Design review of an antibody Fv against a Salinivibrio Fis family transcriptional regulator

A tryptophan on a beta strand of this Fis family transcriptional regulator from Salinivibrio stands out in the binding site, with side chains from both antibody chains gathered around it.

Target sequence: MRKTDKKYDKAIREALTDVCELTMEKVEGFEWLTHEVNYQRFPQSLTVRLMFKDRQTLASFEQSDDYQPALDDMQSRLAAAGVTLKNITRHVQLGTL

Starting Fv: VH: QVQLVESGGGVVRPGRSLRLSCAASGFTFSSYAMNWVRQAPGKGLEWVAYILSDGDNKYYRDSVKGRFTISRDDSKNTLYLQMNSLRTEDTAVYYCARSVGTSGFGPTFGIIFDVWGLGTTVTVSS VL: DIVMTQSPLSLSVTPGEPASISCRSSQSLRDSKGLTWLDWYLQKPGHSPQLLIYLASKRLSGVPDRFSGSGSGTEYTLKISRVEAEDVGVYYCMQGLEAPLTFGQGTKLEIK

Modelled complex:
Amino acid sequence: MRKTDKKYDKAIREALTDVCELTMEKVEGFEWLTHEVNYQRFPQSLTVRLMFKDRQTLASFEQSDDYQPALDDMQSRLAAAGVTLKNITRHVQLGTL
Amino acid sequence: QVQLVESGGGVVRPGRSLRLSCAASGFTFSSYAMNWVRQAPGKGLEWVAYILSDGDNKYYRDSVKGRFTISRDDSKNTLYLQMNSLRTEDTAVYYCARSVGTSGFGPTFGIIFDVWGLGTTVTVSS
Amino acid sequence: DIVMTQSPLSLSVTPGEPASISCRSSQSLRDSKGLTWLDWYLQKPGHSPQLLIYLASKRLSGVPDRFSGSGSGTEYTLKISRVEAEDVGVYYCMQGLEAPLTFGQGTKLEIK
């Protein structure tokens, strides 16, 4: 891991912690998020997975007026951390266990 | 329907090699980290290795490091475990497991095993 | 390595009565996001393990509500409010916080 990769790794973790806390407050059924990143293919490889209690709450969120603002907030927070994503929807997955 | 099916187990002498396969179906294999977990006869569960969805980041328990290699072929929806220099203490049922969690470097990556395979038996005896 | 210690290692329960299994970790399982990476698995006789509880207290969809998980820091408990015959098997706690991922020794639940 290069020095710049370590800096981005920290910034991404901090930004996504804020996203996680905000999403827990606003979105019914949201439980937690994870992310994956390969710094040799950065930032294209960044994937954030939003995890829900069940498929019903996941579907409700995806079809709700809260969906796009949540993605816009994530994109904005990552951009403030120096991570600019052209199309946020290509970097977000919704899931359940 | 999400399913994981292991194969390639068998009976071998110490020092020999085996290659285990795990065929995945019912989900987007390339989006998930994958794991091997083993269970010796009459014993508990022991994590062996995992590979992240990128196929590049691999982690092993110390006792198999240098002897076992985890790999994946996303075009075939298949996880592999190459086991070289097998020892009697490697005798176990080997499960493949899908995991959800955070990737990254260092000790913190957060893992939950939400789907388990059926298991394949490896016996290493003289 | 994080050591996971379960107690009891064996449990014999009359149907309809409660059961409680403890799990202790050698260090906190909480990450920087405030998530607690403690999971409970059940291995029924002759079967693969299956996830019951994740992130200490969250019940997987399809798991009966008689199962509940609790705890924080280094102390965790799995409770079954009314044991049924289908609950027989070996219960494992696992820490998912860091490699090597480690399990408790297992608790065998039997029916009297």

All structures and binding effects here come from computation rather than measurement. Antibody residues carry HC (heavy chain) or LC (light chain), and unprefixed residues are the target's. Numbering runs sequentially along each chain rather than by an antibody scheme.

In the starting design, the first lead, that tryptophan is Trp32, and it meets HC Val100, HC Ile112, LC Leu35, LC Trp37 and LC Leu55. Both chains also touch Leu97, while CDR-H3 pairs backbone to backbone with His35.

1. Seemingly, the HC Val100Thr variant's predicted affinity is far lower than the current lead's. In CDR-H3, HC Val100 rests against Trp32, Met51 and Leu97, whereas the variant yields no reliable bound structure. Threonine has nearly valine's shape but exchanges a methyl for a hydroxyl, so the likely cost is burying a polar group among nonpolar side chains. Valine stays.

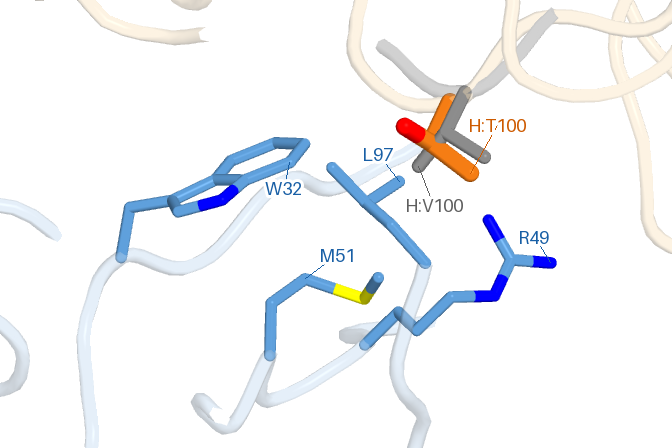
HC Val100Thr beside Trp32, Arg49, Met51 and Leu97, with the old side chain gray, the new one orange and target residues blue. Here and below, any dashes link polar atoms that lie close in one sampled model; the description keeps to bonds found in a majority of the models.

2. If you make HC Ser31Ile, predicted binding stays about where it is. This CDR-H1 position hydrogen bonds to Arg49 through its backbone with either residue, which may explain the tolerance. HC Tyr32 loses contact with Arg49 and HC Asp56 loses its hydrogen bond to Asn38, at no evident net cost. The replacement is not kept.

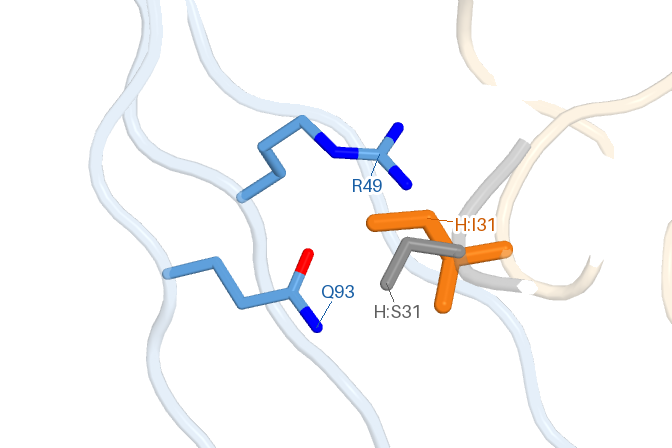
HC Ser31Ile with target Arg49 and Gln93.

3. The HC Thr102Ser/LC Trp37Phe variant probably binds more strongly, as modelled. In CDR-H3, threonine only grazes Leu33, Thr34 and His35, while serine hydrogen bonds to the His35 backbone. Shedding the methyl may let the hydroxyl turn toward the strand. In CDR-L1, phenylalanine preserves the aromatic contact with Trp32. Neither replacement is tested alone, so they share the credit, and this variant becomes the current lead.

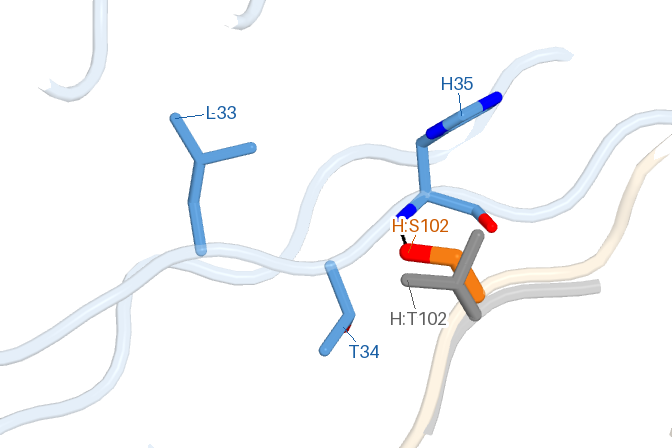
HC Thr102Ser with target Leu33, Thr34 and His35.

4. In our computational screen, HC Gly101Ala/Ser102Lys is predicted to weaken binding greatly. In the lead, HC Gly101 skims Thr34, His35 and Glu36, and HC Ser102 bonds to the His35 backbone. The variant cannot be placed with confidence. Lysine removes the bonding hydroxyl, and both replacements add bulk where the loop runs along the strand, plausibly forcing the two apart.

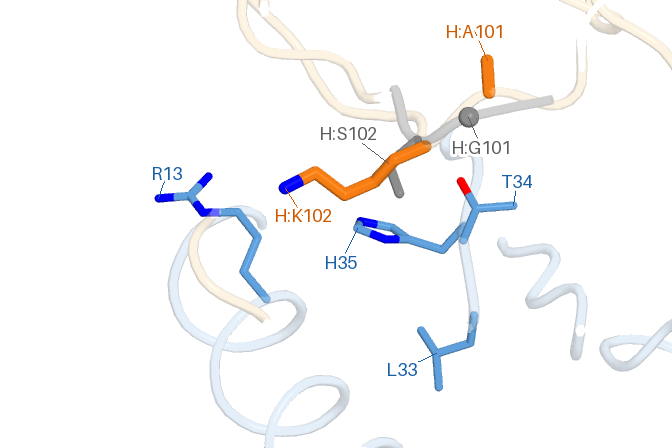
HC Gly101Ala/Ser102Lys with target Arg13, Leu33, Thr34 and His35.

5. In the HC Gly101Leu/Ser103Trp/Ile112Leu variant, the modelled association is far weaker than in the current lead. HC Ser103 pairs with the His35 backbone, bonds to the Val37 backbone and leans on Glu36, while HC Ile112 touches Trp32 and Leu97. No dependable arrangement emerges for the variant. Crowding along the strand or altered branching beside Trp32 could be responsible, but the effects cannot be separated.

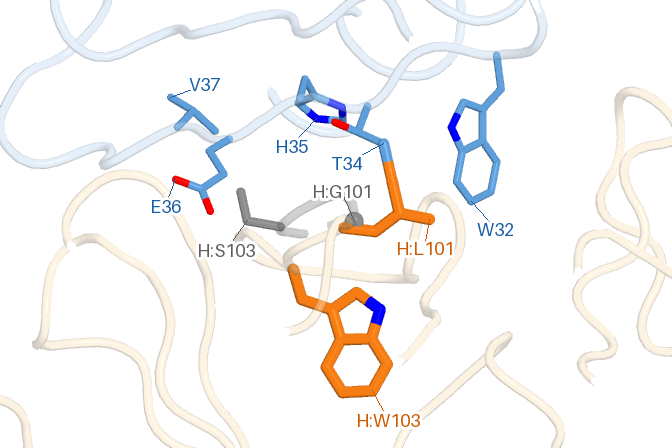
HC Gly101Leu/Ser103Trp with target Trp32, Thr34, His35, Glu36 and Val37.

6. The computed affinity of HC Ser102Ala/LC Tyr54Trp/LC Leu55Asn appears far lower than the current lead's. The framework residue LC Tyr54 hydrogen bonds to Glu31 and touches Leu97, and LC Leu55 in CDR-L2 lies against Trp32. The variant's placement is uncertain. It removes the hydroxyls that reach His35 and Glu31 and offers Trp32 a polar amide, any of which might hurt.

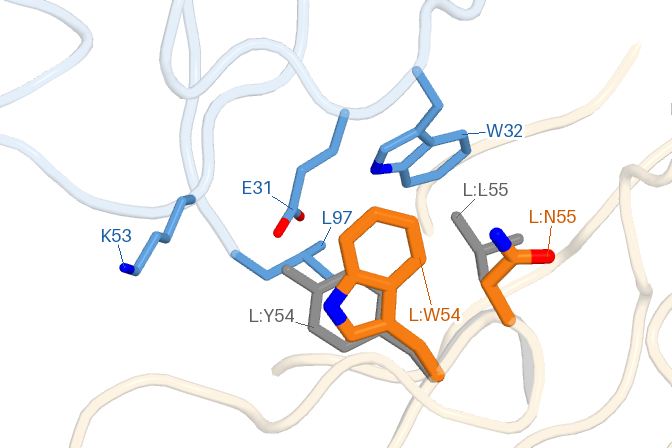
LC Tyr54Trp/Leu55Asn laid onto the earlier design's pose, with target Glu31, Trp32, Lys53 and Leu97.

7. If you make HC Ser103Arg/HC Gly104Asn/LC Lys58His, predicted binding goes down. The Fv shifts: HC Arg103 gives up the His35 pairing and only brushes Cys20 and Met24, while HC position 104 moves from near Asp9 to near Arg13. HC Ser31 and HC Ser53 lose their bonds to Arg49 and Glu36, respectively. LC His58 adds a hydrogen bond to Glu31, which lysine simply lay against, and CDR-H1 picks up Glu36. These gains apparently cannot repay leaving the strand.

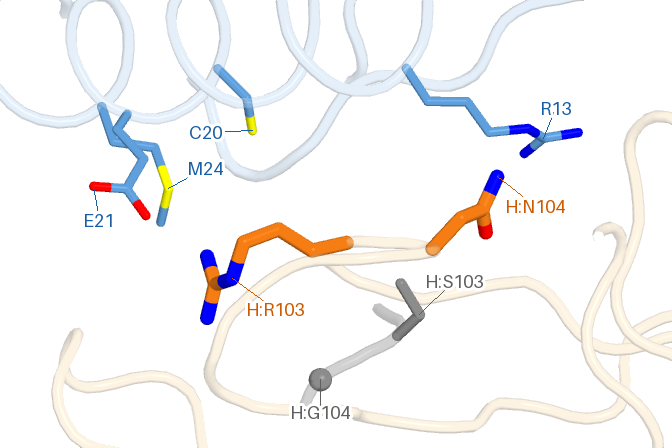
HC Ser103Arg/Gly104Asn with target Arg13, Cys20, Glu21 and Met24, the old binder laid onto the new pose.

8. Our computation predicts that HC Ser53Thr/HC Ser102Arg/LC Leu60Lys weakens binding. In CDR-H2, threonine loses serine's hydrogen bonding to Glu36. HC Arg102 trades the His35 bond for a backbone bond to Thr34 and brings its positive charge near Arg13, a likely repulsion. LC Lys60 still touches Leu97, and LC Ser61 gains a backbone bond there, but HC Val100 parts from Met51 and LC Phe37 from Trp32.

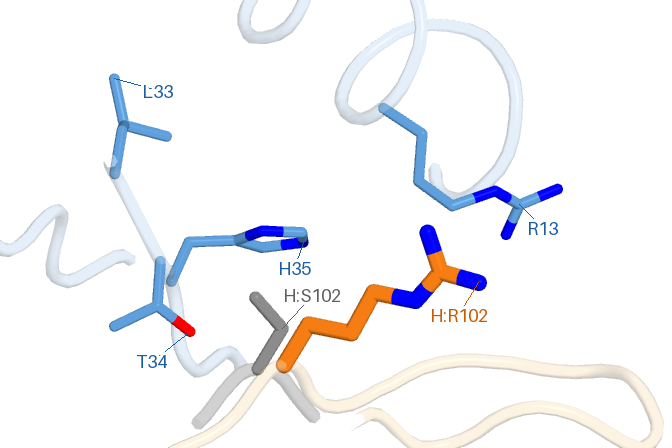
HC Ser102Arg with target Arg13, Leu33, Thr34 and His35.

9. In the HC Ser53Phe/HC Ile112Met/LC Lys58Ala variant, the predicted hold on the target is much weaker than in the current lead. The original residues engage Glu36, the Trp32 and Leu97 patch, and Glu31, respectively. With no trustworthy structure for the variant, the cause is open. Phenylalanine cannot supply serine's side-chain hydrogen bond, methionine is more flexible than isoleucine, and alanine is probably too short to reach Glu31.

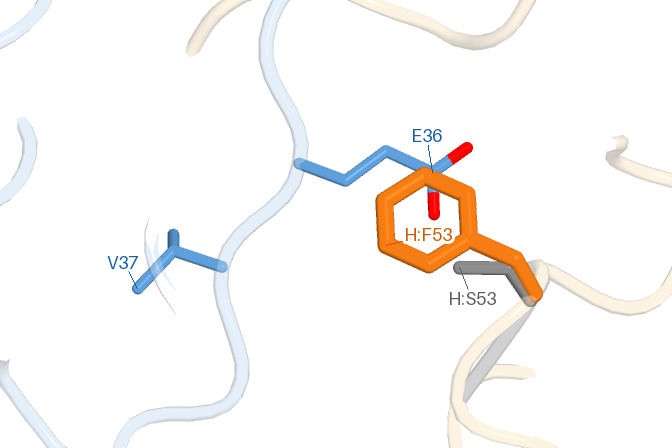
HC Ser53Phe laid onto the earlier design's pose, with target Glu36 and Val37.

10. Seemingly, HC Ser102Asp/LC Phe37Asn has a far lower computed affinity than the current lead. The lead's serine bonds to the His35 backbone and its phenylalanine meets Trp32, but the variant settles into no convincing position. A carboxylate may be costly to bury against the strand, and asparagine is a poor substitute for an aromatic face.

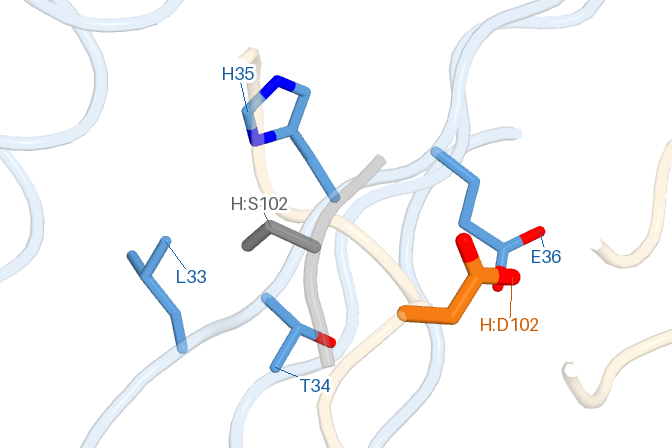
HC Ser102Asp laid onto the earlier design's pose, with target Leu33, Thr34, His35 and Glu36.

11. If you make LC Lys33Met, predicted binding goes up. In the lead, this CDR-L1 lysine lies against Thr17, Cys20 and Leu33. Methionine keeps those contacts and adds Leu16. An uncharged chain of similar length seems better suited to this largely nonpolar spot between helix and strand. The gain comes even though HC Ser53 loses its backbone bond to Glu36 and HC Ser103 lets go of Glu36 and Val37. This variant becomes the current lead.

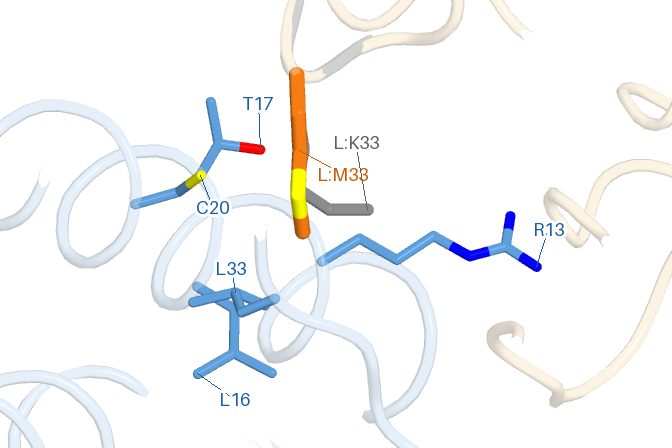
LC Lys33Met with target Arg13, Leu16, Thr17, Cys20 and Leu33.

12. The HC Val100Leu/LC Met33Lys variant is expected to bind much less strongly. It alters the valine against Trp32, Met51 and Leu97, undoes the methionine that reaches Leu16, and gives no reliable complex. Restoring lysine presumably explains part of the loss. Earlier leads dock with that lysine, however, which suggests that the larger, differently branched leucine also fits poorly.

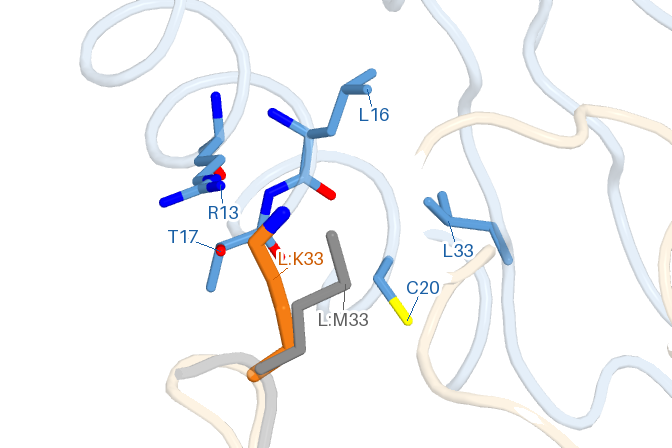
LC Met33Lys laid onto the earlier design's pose, with target Arg13, Leu16, Thr17, Cys20 and Leu33.

13. In our computational screen, LC Gly34Arg is predicted to leave binding about unchanged. This CDR-L1 glycine has no consistent target contact, whereas arginine forms a salt bridge with Glu21. Exposed ion pairs often gain little once the costs of shedding water and ordering a long side chain are paid, which may apply here. Glycine stays.

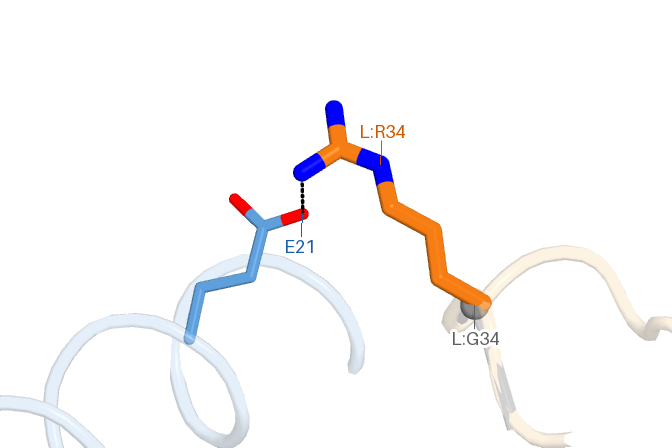
LC Gly34Arg with target Glu21.

14. In the HC Ser103Tyr/Gly106Glu/Phe113Ile variant, the modelled association is stronger than in the current lead. HC Ser103 pairs only with His35 at this stage, while tyrosine extends the backbone pairing to Val37 and rests on Glu36. HC Glu106, unlike the glycine, approaches Asp9, an apparently unfavorable pairing of charges. HC position 113 has no consistent target contact either way. Firmer strand pairing is a plausible explanation, though no replacement is isolated. All three pass into the current lead.

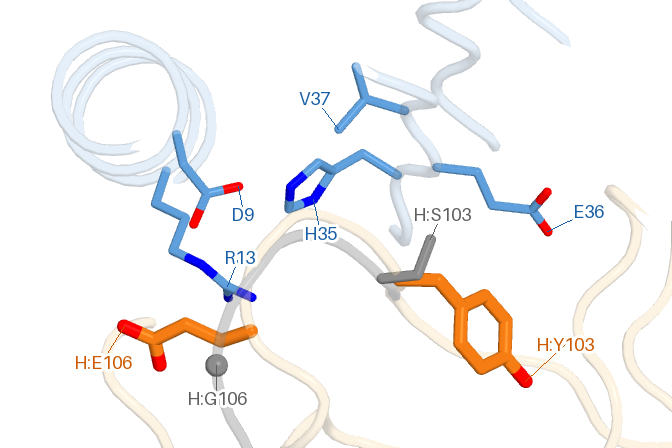
HC Ser103Tyr/Gly106Glu with target Asp9, Arg13, His35, Glu36 and Val37.

15. The predicted affinity of HC Phe105Trp/LC Met33Leu seems lower than the current lead's. In CDR-H3, HC Phe105 sits among Met1, Lys6, Asp9 and Tyr39. Tryptophan keeps the backbone bond to Asp9 but exchanges Tyr39 for Asp5. LC Leu33 touches Thr17 and Cys20, missing methionine's contacts with target Leu16 and Leu33. HC Asp54 gains contact with Asn38. Both replacements remain hydrophobic, so shape is the likelier problem.

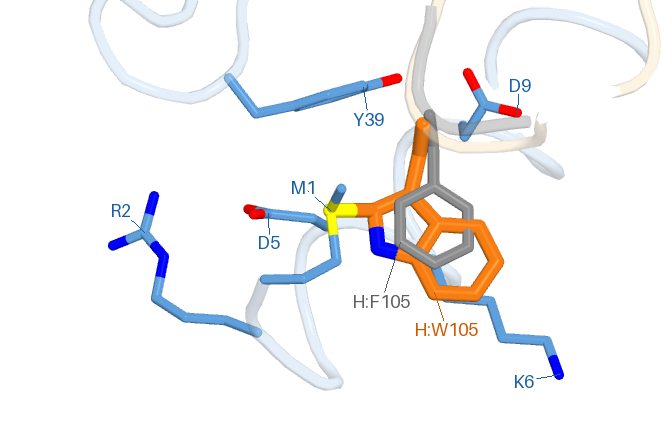
HC Phe105Trp with target Met1, Asp5, Lys6, Asp9 and Tyr39.

16. If you make HC Ser31Asp, computed binding stays roughly level. The backbone bond to Arg49 persists, but the new carboxylate forms no salt bridge with it. HC Asp56 regains its bond to Asn38 without evident benefit. As with isoleucine, the side chain here seems to matter little, and serine stays.

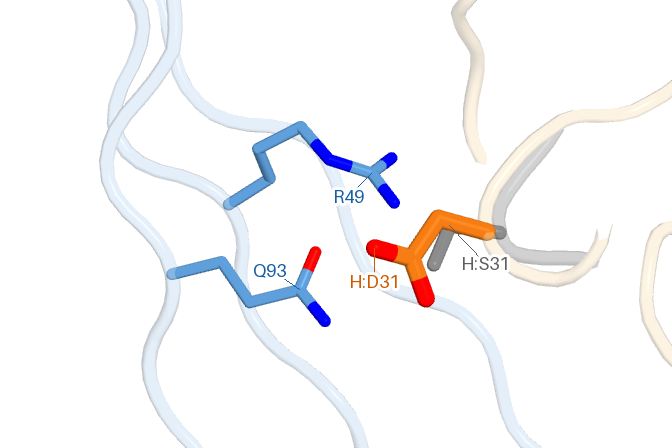
HC Ser31Asp with target Arg49 and Gln93.

17. The HC Gly104Lys/LC Lys58Tyr variant probably binds far less strongly, by prediction. Glycine lightly touches Asp9, Val37 and Tyr39, while HC Lys104 finds no stable partner. LC Tyr58 keeps the contact with Glu31, but HC Tyr103 loses its Val37 pairing and LC Phe37 leaves Trp32. Glycine may permit a loop shape that supports the pairing, although both variants that replace it also alter LC Lys58.

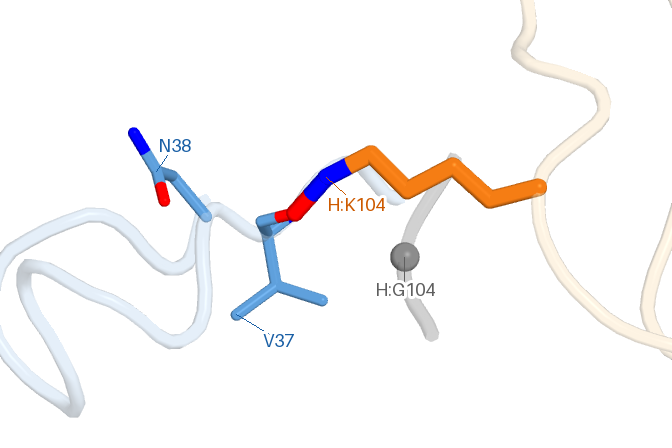
HC Gly104Lys with target Val37 and Asn38, the old binder laid onto the new pose.

The best design overall is variant 14, which carries HC Thr102Ser/Ser103Tyr/Gly106Glu/Phe113Ile and LC Lys33Met/Trp37Phe. It is predicted to bind far more strongly than the starting Fv, with a confidently modelled interface.

Final Fv: VH: QVQLVESGGGVVRPGRSLRLSCAASGFTFSSYAMNWVRQAPGKGLEWVAYILSDGDNKYYRDSVKGRFTISRDDSKNTLYLQMNSLRTEDTAVYYCARSVGSYGFEPTFGIIIDVWGLGTTVTVSS VL: DIVMTQSPLSLSVTPGEPASISCRSSQSLRDSMGLTFLDWYLQKPGHSPQLLIYLASKRLSGVPDRFSGSGSGTEYTLKISRVEAEDVGVYYCMQGLEAPLTFGQGTKLEIK

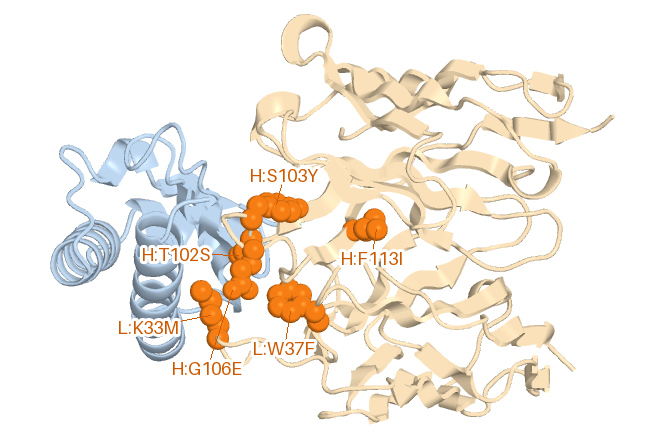
The whole final complex, with the target pale blue, the binder pale orange and side chains that differ from the start as orange spheres.

The predictions favor a closely fitted nonpolar cover over Trp32, Met51 and Leu97. That means valine at HC 100, supported by HC Ile112, LC Leu35, LC Leu55 and an aromatic ring at LC 37. Toward Leu16, Thr17 and Leu33 they favor a long, uncharged methionine at LC 33, the only gain traced to a single replacement.

They also favor CDR-H3 lying along the backbone from His35 to Val37, with glycine at HC 101 and 104, a small hydroxyl at HC 102 and tyrosine accommodated at HC 103. Around this core, the best design keeps HC Phe105 against Tyr39, HC Ser53 bonded to Glu36 and LC Tyr54 bonded to Glu31.

The predictions argue against polar side chains facing Trp32, charge at HC 102 and larger residues in place of those two glycines, although most of that evidence comes from combined replacements. The side chains tried at HC 31 and an added salt bridge to Glu21 bring no clear predicted gain.